# Reading a minibinder interface on an abasic site processing protein

The target was an abasic site processing protein from Nannocystis, or possibly one domain of it. The site was a surface of helices and loops, met by a helical minibinder of 94 residues.

Target sequence: MCGRYTLTTPDLEALARVVQAEISPQLRAEYRPRYNIAPTQPTTIVCEEPEEGRRLELGVWGLHLAGGRPGAQINVRAETAATAPSSREVFARGRCGVLADGFYEWSGPKEHRRPHWFHTPGGRLIVFAGIYKDVRDEETGEVKRHFAILTTGANHTVGRHHDRMPAIVPRGQLGRWLAPLPRTTNMAERTALAHLLGPAPDDMLVDTPVSTRVNSPRFDEPACLEPEPTLIDEVSEPPRRRTK

Starting binder sequence: MTKQERMFEDFKEGLREMFSELKGFKRKLQRLEKKGDPKDLKEIKFLRKVIRMGLAGAKSYADDFVEKLKYEGDEKIAKEAKEFFKEQMDDFFA

Predicted starting complex, target first:
Amino acid sequence: MCGRYTLTTPDLEALARVVQAEISPQLRAEYRPRYNIAPTQPTTIVCEEPEEGRRLELGVWGLHLAGGRPGAQINVRAETAATAPSSREVFARGRCGVLADGFYEWSGPKEHRRPHWFHTPGGRLIVFAGIYKDVRDEETGEVKRHFAILTTGANHTVGRHHDRMPAIVPRGQLGRWLAPLPRTTNMAERTALAHLLGPAPDDMLVDTPVSTRVNSPRFDEPACLEPEPTLIDEVSEPPRRRTK
Amino acid sequence: MTKQERMFEDFKEGLREMFSELKGFKRKLQRLEKKGDPKDLKEIKFLRKVIRMGLAGAKSYADDFVEKLKYEGDEKIAKEAKEFFKEQMDDFFA
Repeated sequence: MCGRYTLTTPDLEALARVVQAEISPQLRAEYRPRYNIAPTQPTTIVCEEPEEGRRLELGVWGLHLAGGRPGAQINVRAETAATAPSSREVFARGRCGVLADGFYEWSGPKEHRRPHWFHTPGGRLIVFAGIYKDVRDEETGEVKRHFAILTTGANHTVGRHHDRMPAIVPRGQLGRWLAPLPRTTNMAERTALAHLLGPAPDDMLVDTPVSTRVNSPRFDEPACLEPEPTLIDEVSEPPRRRTK
Repeated sequence: MTKQERMFEDFKEGLREMFSELKGFKRKLQRLEKKGDPKDLKEIKFLRKVIRMGLAGAKSYADDFVEKLKYEGDEKIAKEAKEFFKEQMDDFFA
């Protein structure tokens, strides 16, 4: 399960230029570098509206899907999101990009799991594929966007540690991913968009073991990113490969 | 009808709707495969993917429904839901 990630740049204007989006006033007021983004927290997403164009804004990580599993979902499988009755309407109407430069996965022996930070060389922006829905708070009337990150099977880099990874929107495909679909869509139209998503290339990400201080979601500091090799890393652990 | 029985009727309707759409794509795929025109190769590959992802979506939906009913202790409807899904799959591949 992909449950922690990073967006570490202080330069919100550069993010807006890279994704060719306007910045919402609320995001501009609240944006800061994040080193340990966790479920339930607001964070930076990109959405496109027919009337308002492309915009960076705050989304809340955790999405309730009616008719699906109970509780808020932080991940939805890209293999089924476009077709499953619980998610297909949200997929058709509410695709977003989740801005990041890395994510964490924990691996190793059960009681000694260590965090690994998977990130782009040079801190280059990556955009996770997400789906969102607007949720109105019944007491305050406030509307917030709630999202989940789509996942795929892991590539070889991530696969040494975990069998899933975030689905990353391929470079140059963000506009296609965000483009509005007609009010009604068939399964083939939704599948065409889901076809953009698969494991990222093996060389897109670098694996850096980091301190277990990231285990606490309250610790959101640059120190989260400091490399911390372990004695266990000096002894090669074989991958799980007996059946595939 | 009980709440669980209404949920099961909605589940069955959702699956029937999915399989109706999938059968349409299967028929189109079969026509293109029988025709054998090399110009259709990309469309054939795409239709196979549509069908594969649609079947995966249907299975995910059924599995989630069965798990929900088992958690709520309704083993009878959970077994019926598994059987209904199997019937839909068998019919699709018949």

All structures and outcomes here were computed predictions, untested by experiment.

The site included the target's R69, a loop from A78 to S86, the nearby R88, and a helical stretch from M187 to H195. Binder helix 1 lay against target T83, P85, R88, M187 and A188, while binder helix 2 reached from the target's helical stretch across the loop to R69. Each step altered the parent, meaning the best design so far, and was judged against it.

## 1. Y to M at position 61

The binder was altered by replacing Y with M at position 61, and its predicted grip on the target loosened. Y61, on helix 2, had rested against target P85, whereas the variant could not be placed reliably. Aromatic rings stack well on proline, and flexible methionine probably made a poor substitute. The starting design remained the parent.

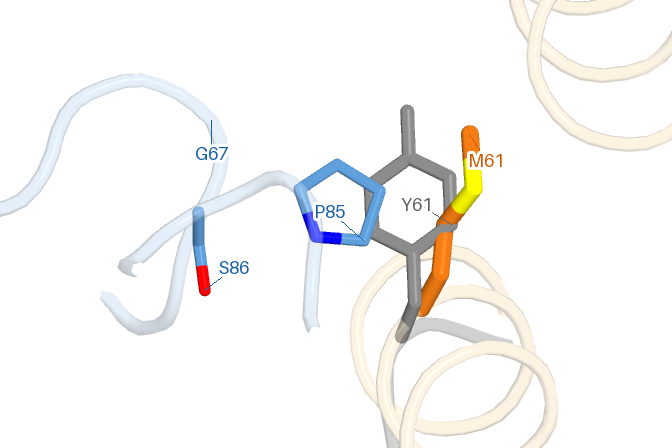
Y to M at position 61, with the old side chain in gray, the new one in orange, and target G67, P85 and S86 in blue. Throughout, dashed lines are the polar contacts of just the one model drawn; the text goes by what most predictions agree on, which may be fewer bonds.

## 2. A to S at position 56

Modeling suggested that, upon changing A to S at position 56, the binder lost affinity. A56, on helix 2, had only grazed target E79 and T80, and the variant had no dependable bound structure, so contacts explained little. Serine's weaker preference for helices may have contributed. Alanine stayed.

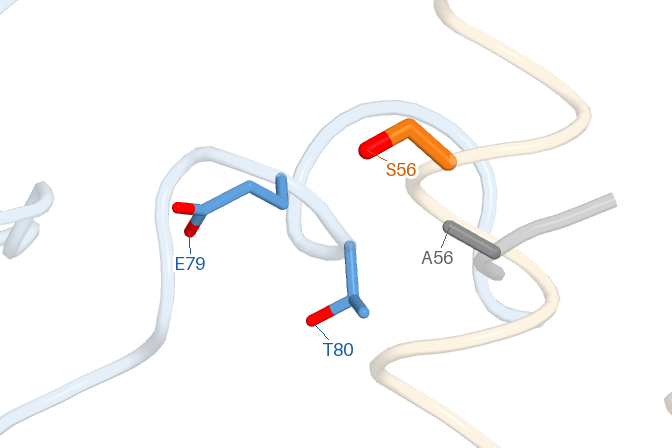
A to S at position 56, beside target E79 and T80.

## 3. A to N at position 56

The replacement of A with N at position 56 was predicted to weaken binding. Again, a light touch on target E79 and T80 gave way to an uncertain placement. Like serine, asparagine is polar and less suited to helices than alanine, which suggested a shared cause. The parent was unchanged.

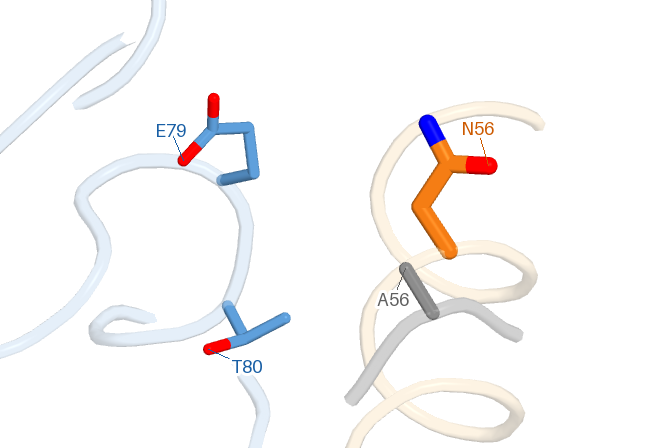
A to N at position 56, beside target E79 and T80.

## 4. V to Q at position 50 and Y to H at position 61

With V to Q at position 50 and Y to H at position 61, predicted affinity went sharply down. V50, on helix 2, had nestled against target M187, A188 and T191, and Y61 against P85. No trustworthy complex emerged for the variant. Making both contacts more polar plausibly spoiled their packing, though the cost could not be divided between them. Neither replacement was kept.

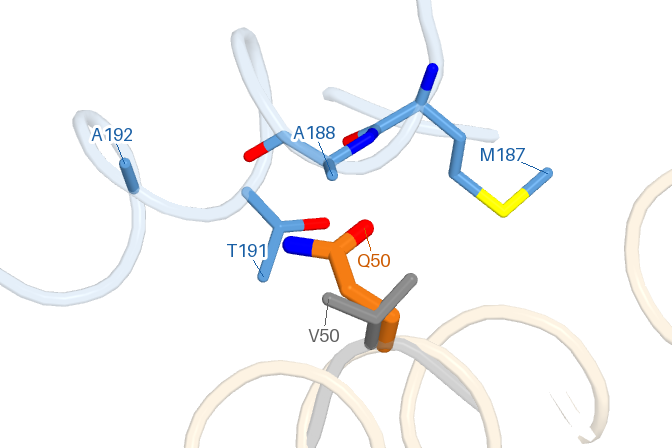
V to Q at position 50, with the variant laid onto the parent's pose near target M187, A188, T191 and A192.

## 5. K to I at position 49 and M to N at position 53

Compared with the parent, the binder carrying K to I at position 49 and M to N at position 53 showed a large loss of predicted affinity. On helix 2, K49 had leaned on target H195, while M53 had touched E79 and A194 and made a backbone hydrogen bond to T83. The variant's placement was uncertain. Short, polar asparagine may have failed to fill methionine's space, but the pairing left this unproven. Both replacements were dropped.

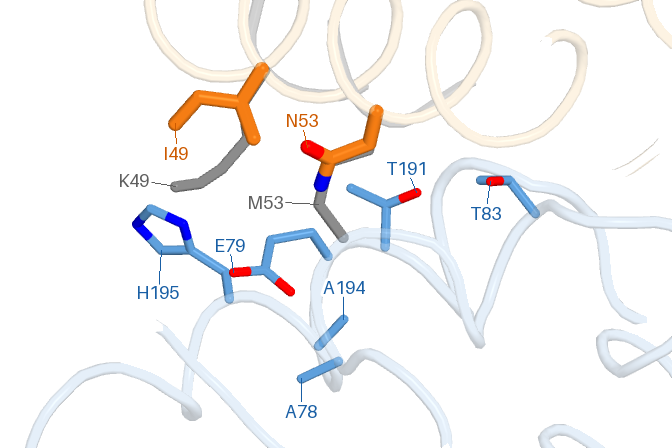
M to N at position 53 and K to I at position 49, with target A78, E79, T83, T191, A194 and H195.

## 6. E to Q at position 21

Changing E to Q at position 21 greatly loosened the binder's modeled grip. E21, on helix 1, had lain against target M187 and hydrogen-bonded to its backbone; Q21 yielded no reliable arrangement. Glutamine has nearly the same shape but no charge, so the carboxylate, a strong hydrogen bond acceptor, probably mattered. Glutamate was retained.

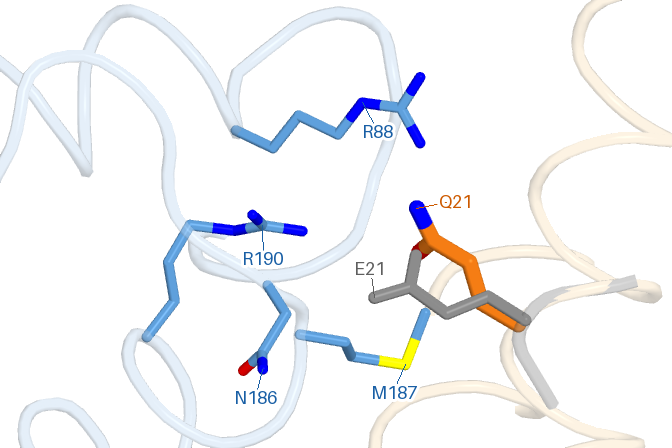
E to Q at position 21, with the variant overlaid on the parent's pose near target R88, N186, M187 and R190.

## 7. E to Q at position 17

Modeling suggested that, with E to Q at position 17, the binder lost much of its affinity. E17, on helix 1, had formed a salt bridge with target R88, and the variant could not be positioned with confidence. Neutral glutamine cannot supply that charge pairing, the likely source of the loss. The starting design was still the parent.

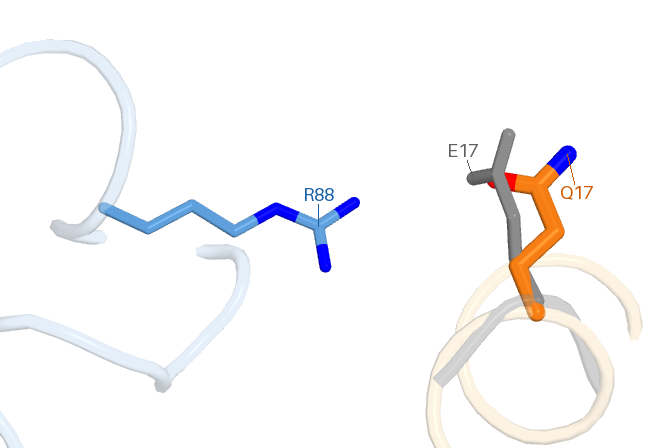
E to Q at position 17, with the variant overlaid on the parent's pose beside target R88.

## 8. K to I at position 49 and A to L at position 56

Together, K to I at position 49 and A to L at position 56 were predicted to strengthen binding greatly. The contacts did not explain the gain. I49 met target H195 as lysine had, L56 only brushed E79 and T80 as alanine had, and binder M53 lost its contact with target A194. A more hydrophobic face on helix 2 may have helped, but neither replacement could be credited alone.

This variant became the parent. Because it contained I49, it also cast more suspicion on N53 in step 5.

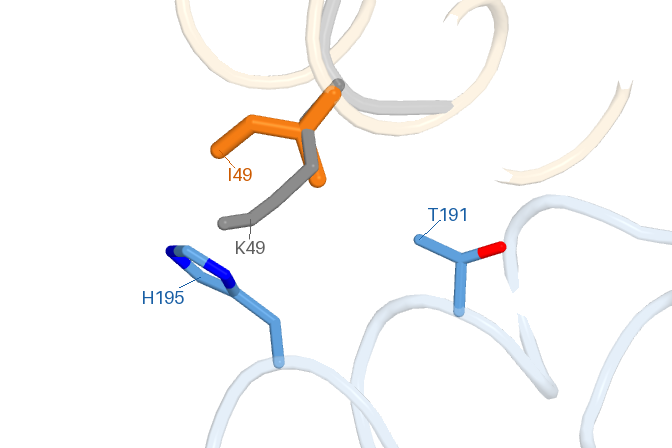
K to I at position 49, beside target T191 and H195.

## 9. M to F at position 53

With M to F at position 53, predicted affinity went up. In the current parent, M53 had rested on target T191 and made the backbone hydrogen bond to T83. F53 preserved both and also reached E79 and A194. Its broad, rigid ring apparently filled the space between the target's loop and helix more fully, and it was carried forward.

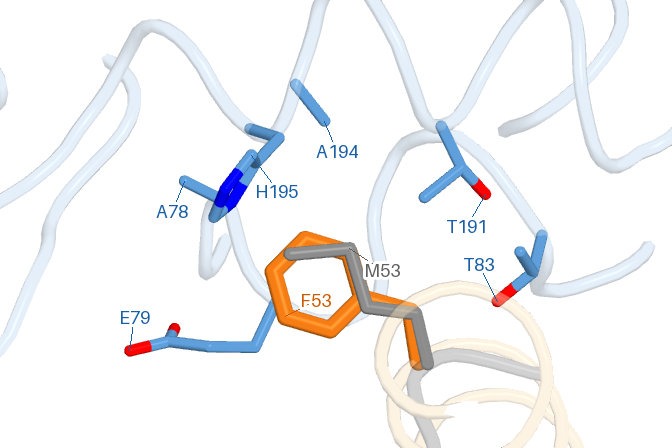
M to F at position 53, among target A78, E79, T83, T191, A194 and H195.

## 10. S to D at position 60

Relative to the parent, the binder carrying S to D at position 60 showed essentially no change in predicted affinity. S60, on helix 2, had sat against target T80. D60 kept that contact and added a hydrogen bond to T80 and a salt bridge with R77. The cost of stripping water from aspartate may have offset these new interactions. Serine stayed.

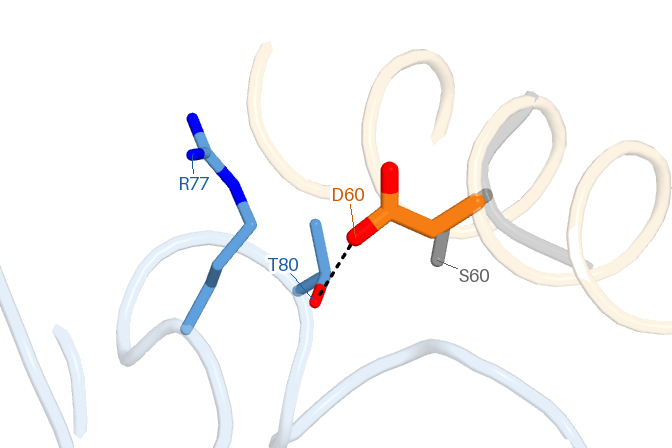
S to D at position 60, beside target R77 and T80.

## 11. K to S at position 68

The binder was altered from K to S at position 68, and its predicted grip stayed about as it was. K68, on helix 2, had skimmed target G68, and S68 skimmed P70 instead. Neither side chain seemed to contribute much at this edge of the site. The parent was kept.

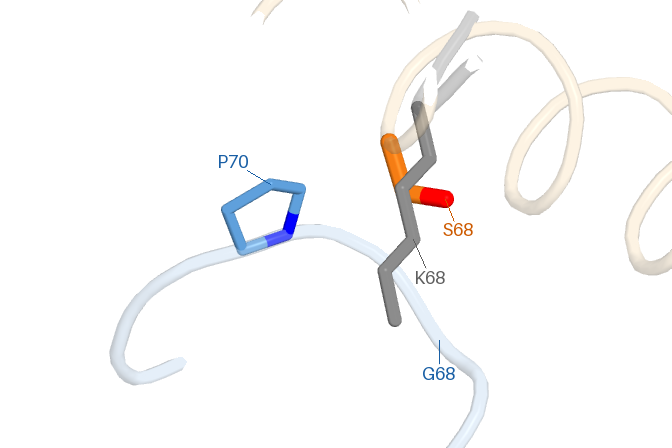
K to S at binder position 68, near target G68 and P70.

## 12. F to V at position 53 and L to N at position 56

Modeling suggested that, upon changing F to V at position 53 and L to N at position 56, the binder lost a great deal of affinity. F53 had spanned target E79, T191 and A194, with L56 lightly touching E79 and T80; the variant had no credible placement. Valine's shorter reach and asparagine's polarity could each have hurt, the latter echoing step 3. Both were discarded.

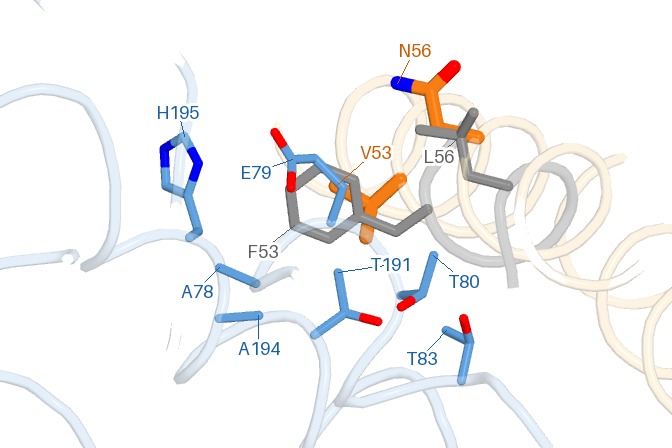
F to V at position 53 and L to N at position 56, with target A78, E79, T80, T83, T191, A194 and H195.

## 13. Y to L at position 61

Changing Y to L at position 61 was predicted to weaken binding severely. Tyrosine had covered target P85, whereas leucine left the complex uncertain. Together with methionine in step 1, this suggested that hydrophobicity alone was insufficient and that the proline favored tyrosine's flat ring. Y61 remained.

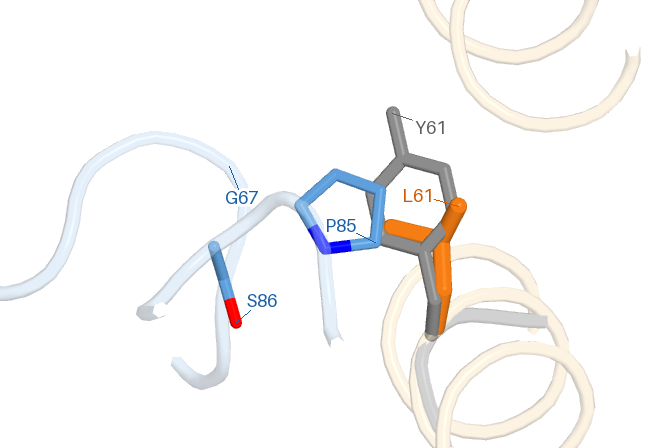
Y to L at position 61, near target G67, P85 and S86.

## 14. I to E at position 49

With I to E at position 49, computed affinity went down. Both side chains lay against target H195, so the contacts did not distinguish them. A nonpolar group may have suited the histidine ring better than a carboxylate that prefers water. Isoleucine was kept.

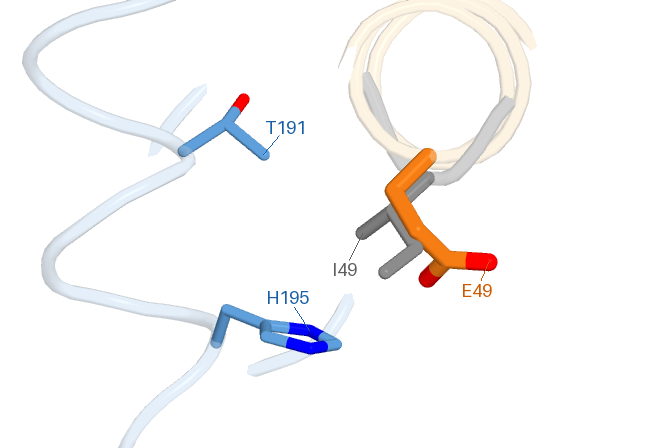
I to E at position 49, beside target T191 and H195.

## 15. M to S at position 18

Compared with the parent, the binder carrying M to S at position 18 showed a gain in predicted affinity. M18, on helix 1, had packed against target T83 and P85, whereas S18 hydrogen-bonded to R88. Elsewhere, binder G14 gained a backbone hydrogen bond to target R88, and binder E21 a salt bridge with target R190. The smaller side chain perhaps let helix 1 settle closer to these arginines. The replacement was kept.

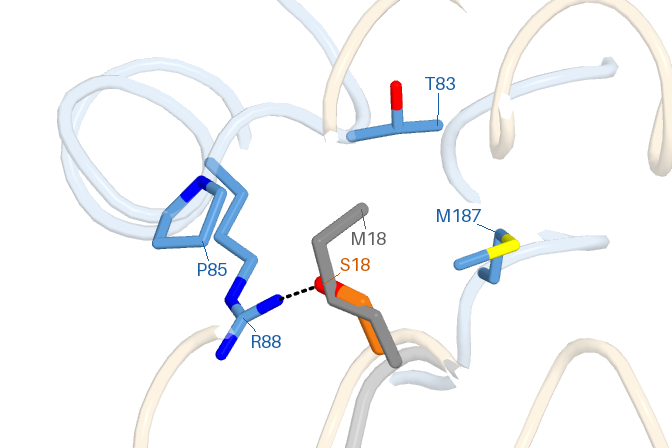
M to S at position 18, among target T83, P85, R88 and M187.

## The resulting design and the target's preferences

The best design combined K to I at position 49, A to L at position 56, M to F at position 53 and M to S at position 18. Its predicted binding was far better than that of the start, and its interface was modeled with confidence.

Final binder sequence: MTKQERMFEDFKEGLRESFSELKGFKRKLQRLEKKGDPKDLKEIKFLRIVIRFGLLGAKSYADDFVEKLKYEGDEKIAKEAKEFFKEQMDDFFA

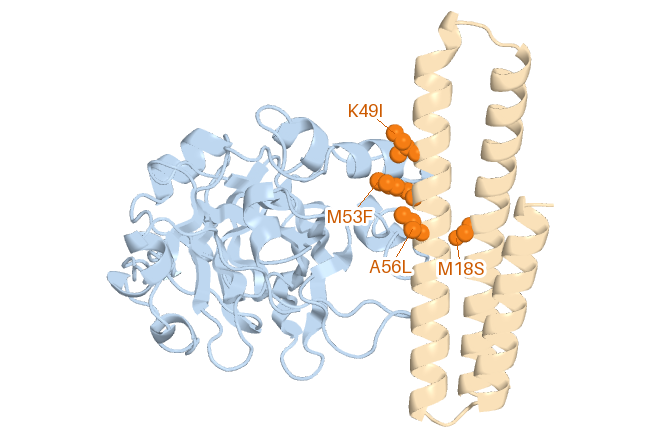
The whole final complex, with the target in pale blue, the binder in pale orange, and side chains that differ from the start as orange spheres.

On binder helix 1, the predictions favored polar partners for the target's arginines: glutamate at 17 and a small hydrogen-bonding serine at 18 for R88, and glutamate at 21 for R190 and the M187 backbone. Binder L22, F25, F46 and V50 formed a hydrophobic patch over the target helix around M187 and A188, although none was varied alone.

On helix 2, they favored phenylalanine at 53 between the target's loop and helix, tyrosine at 61 against target P85 and S86, and the nonpolar pair I49 and L56. The replacements tried at 60 and 68 made little difference, even when they added polar contacts.

The predictions argued against neutralizing E17 or E21, exchanging Y61 for a nonaromatic side chain, and placing glutamate at 49 or small polar residues at 56. Shrinking position 53 or making position 50 polar also looked unfavorable, though that evidence came only from paired replacements.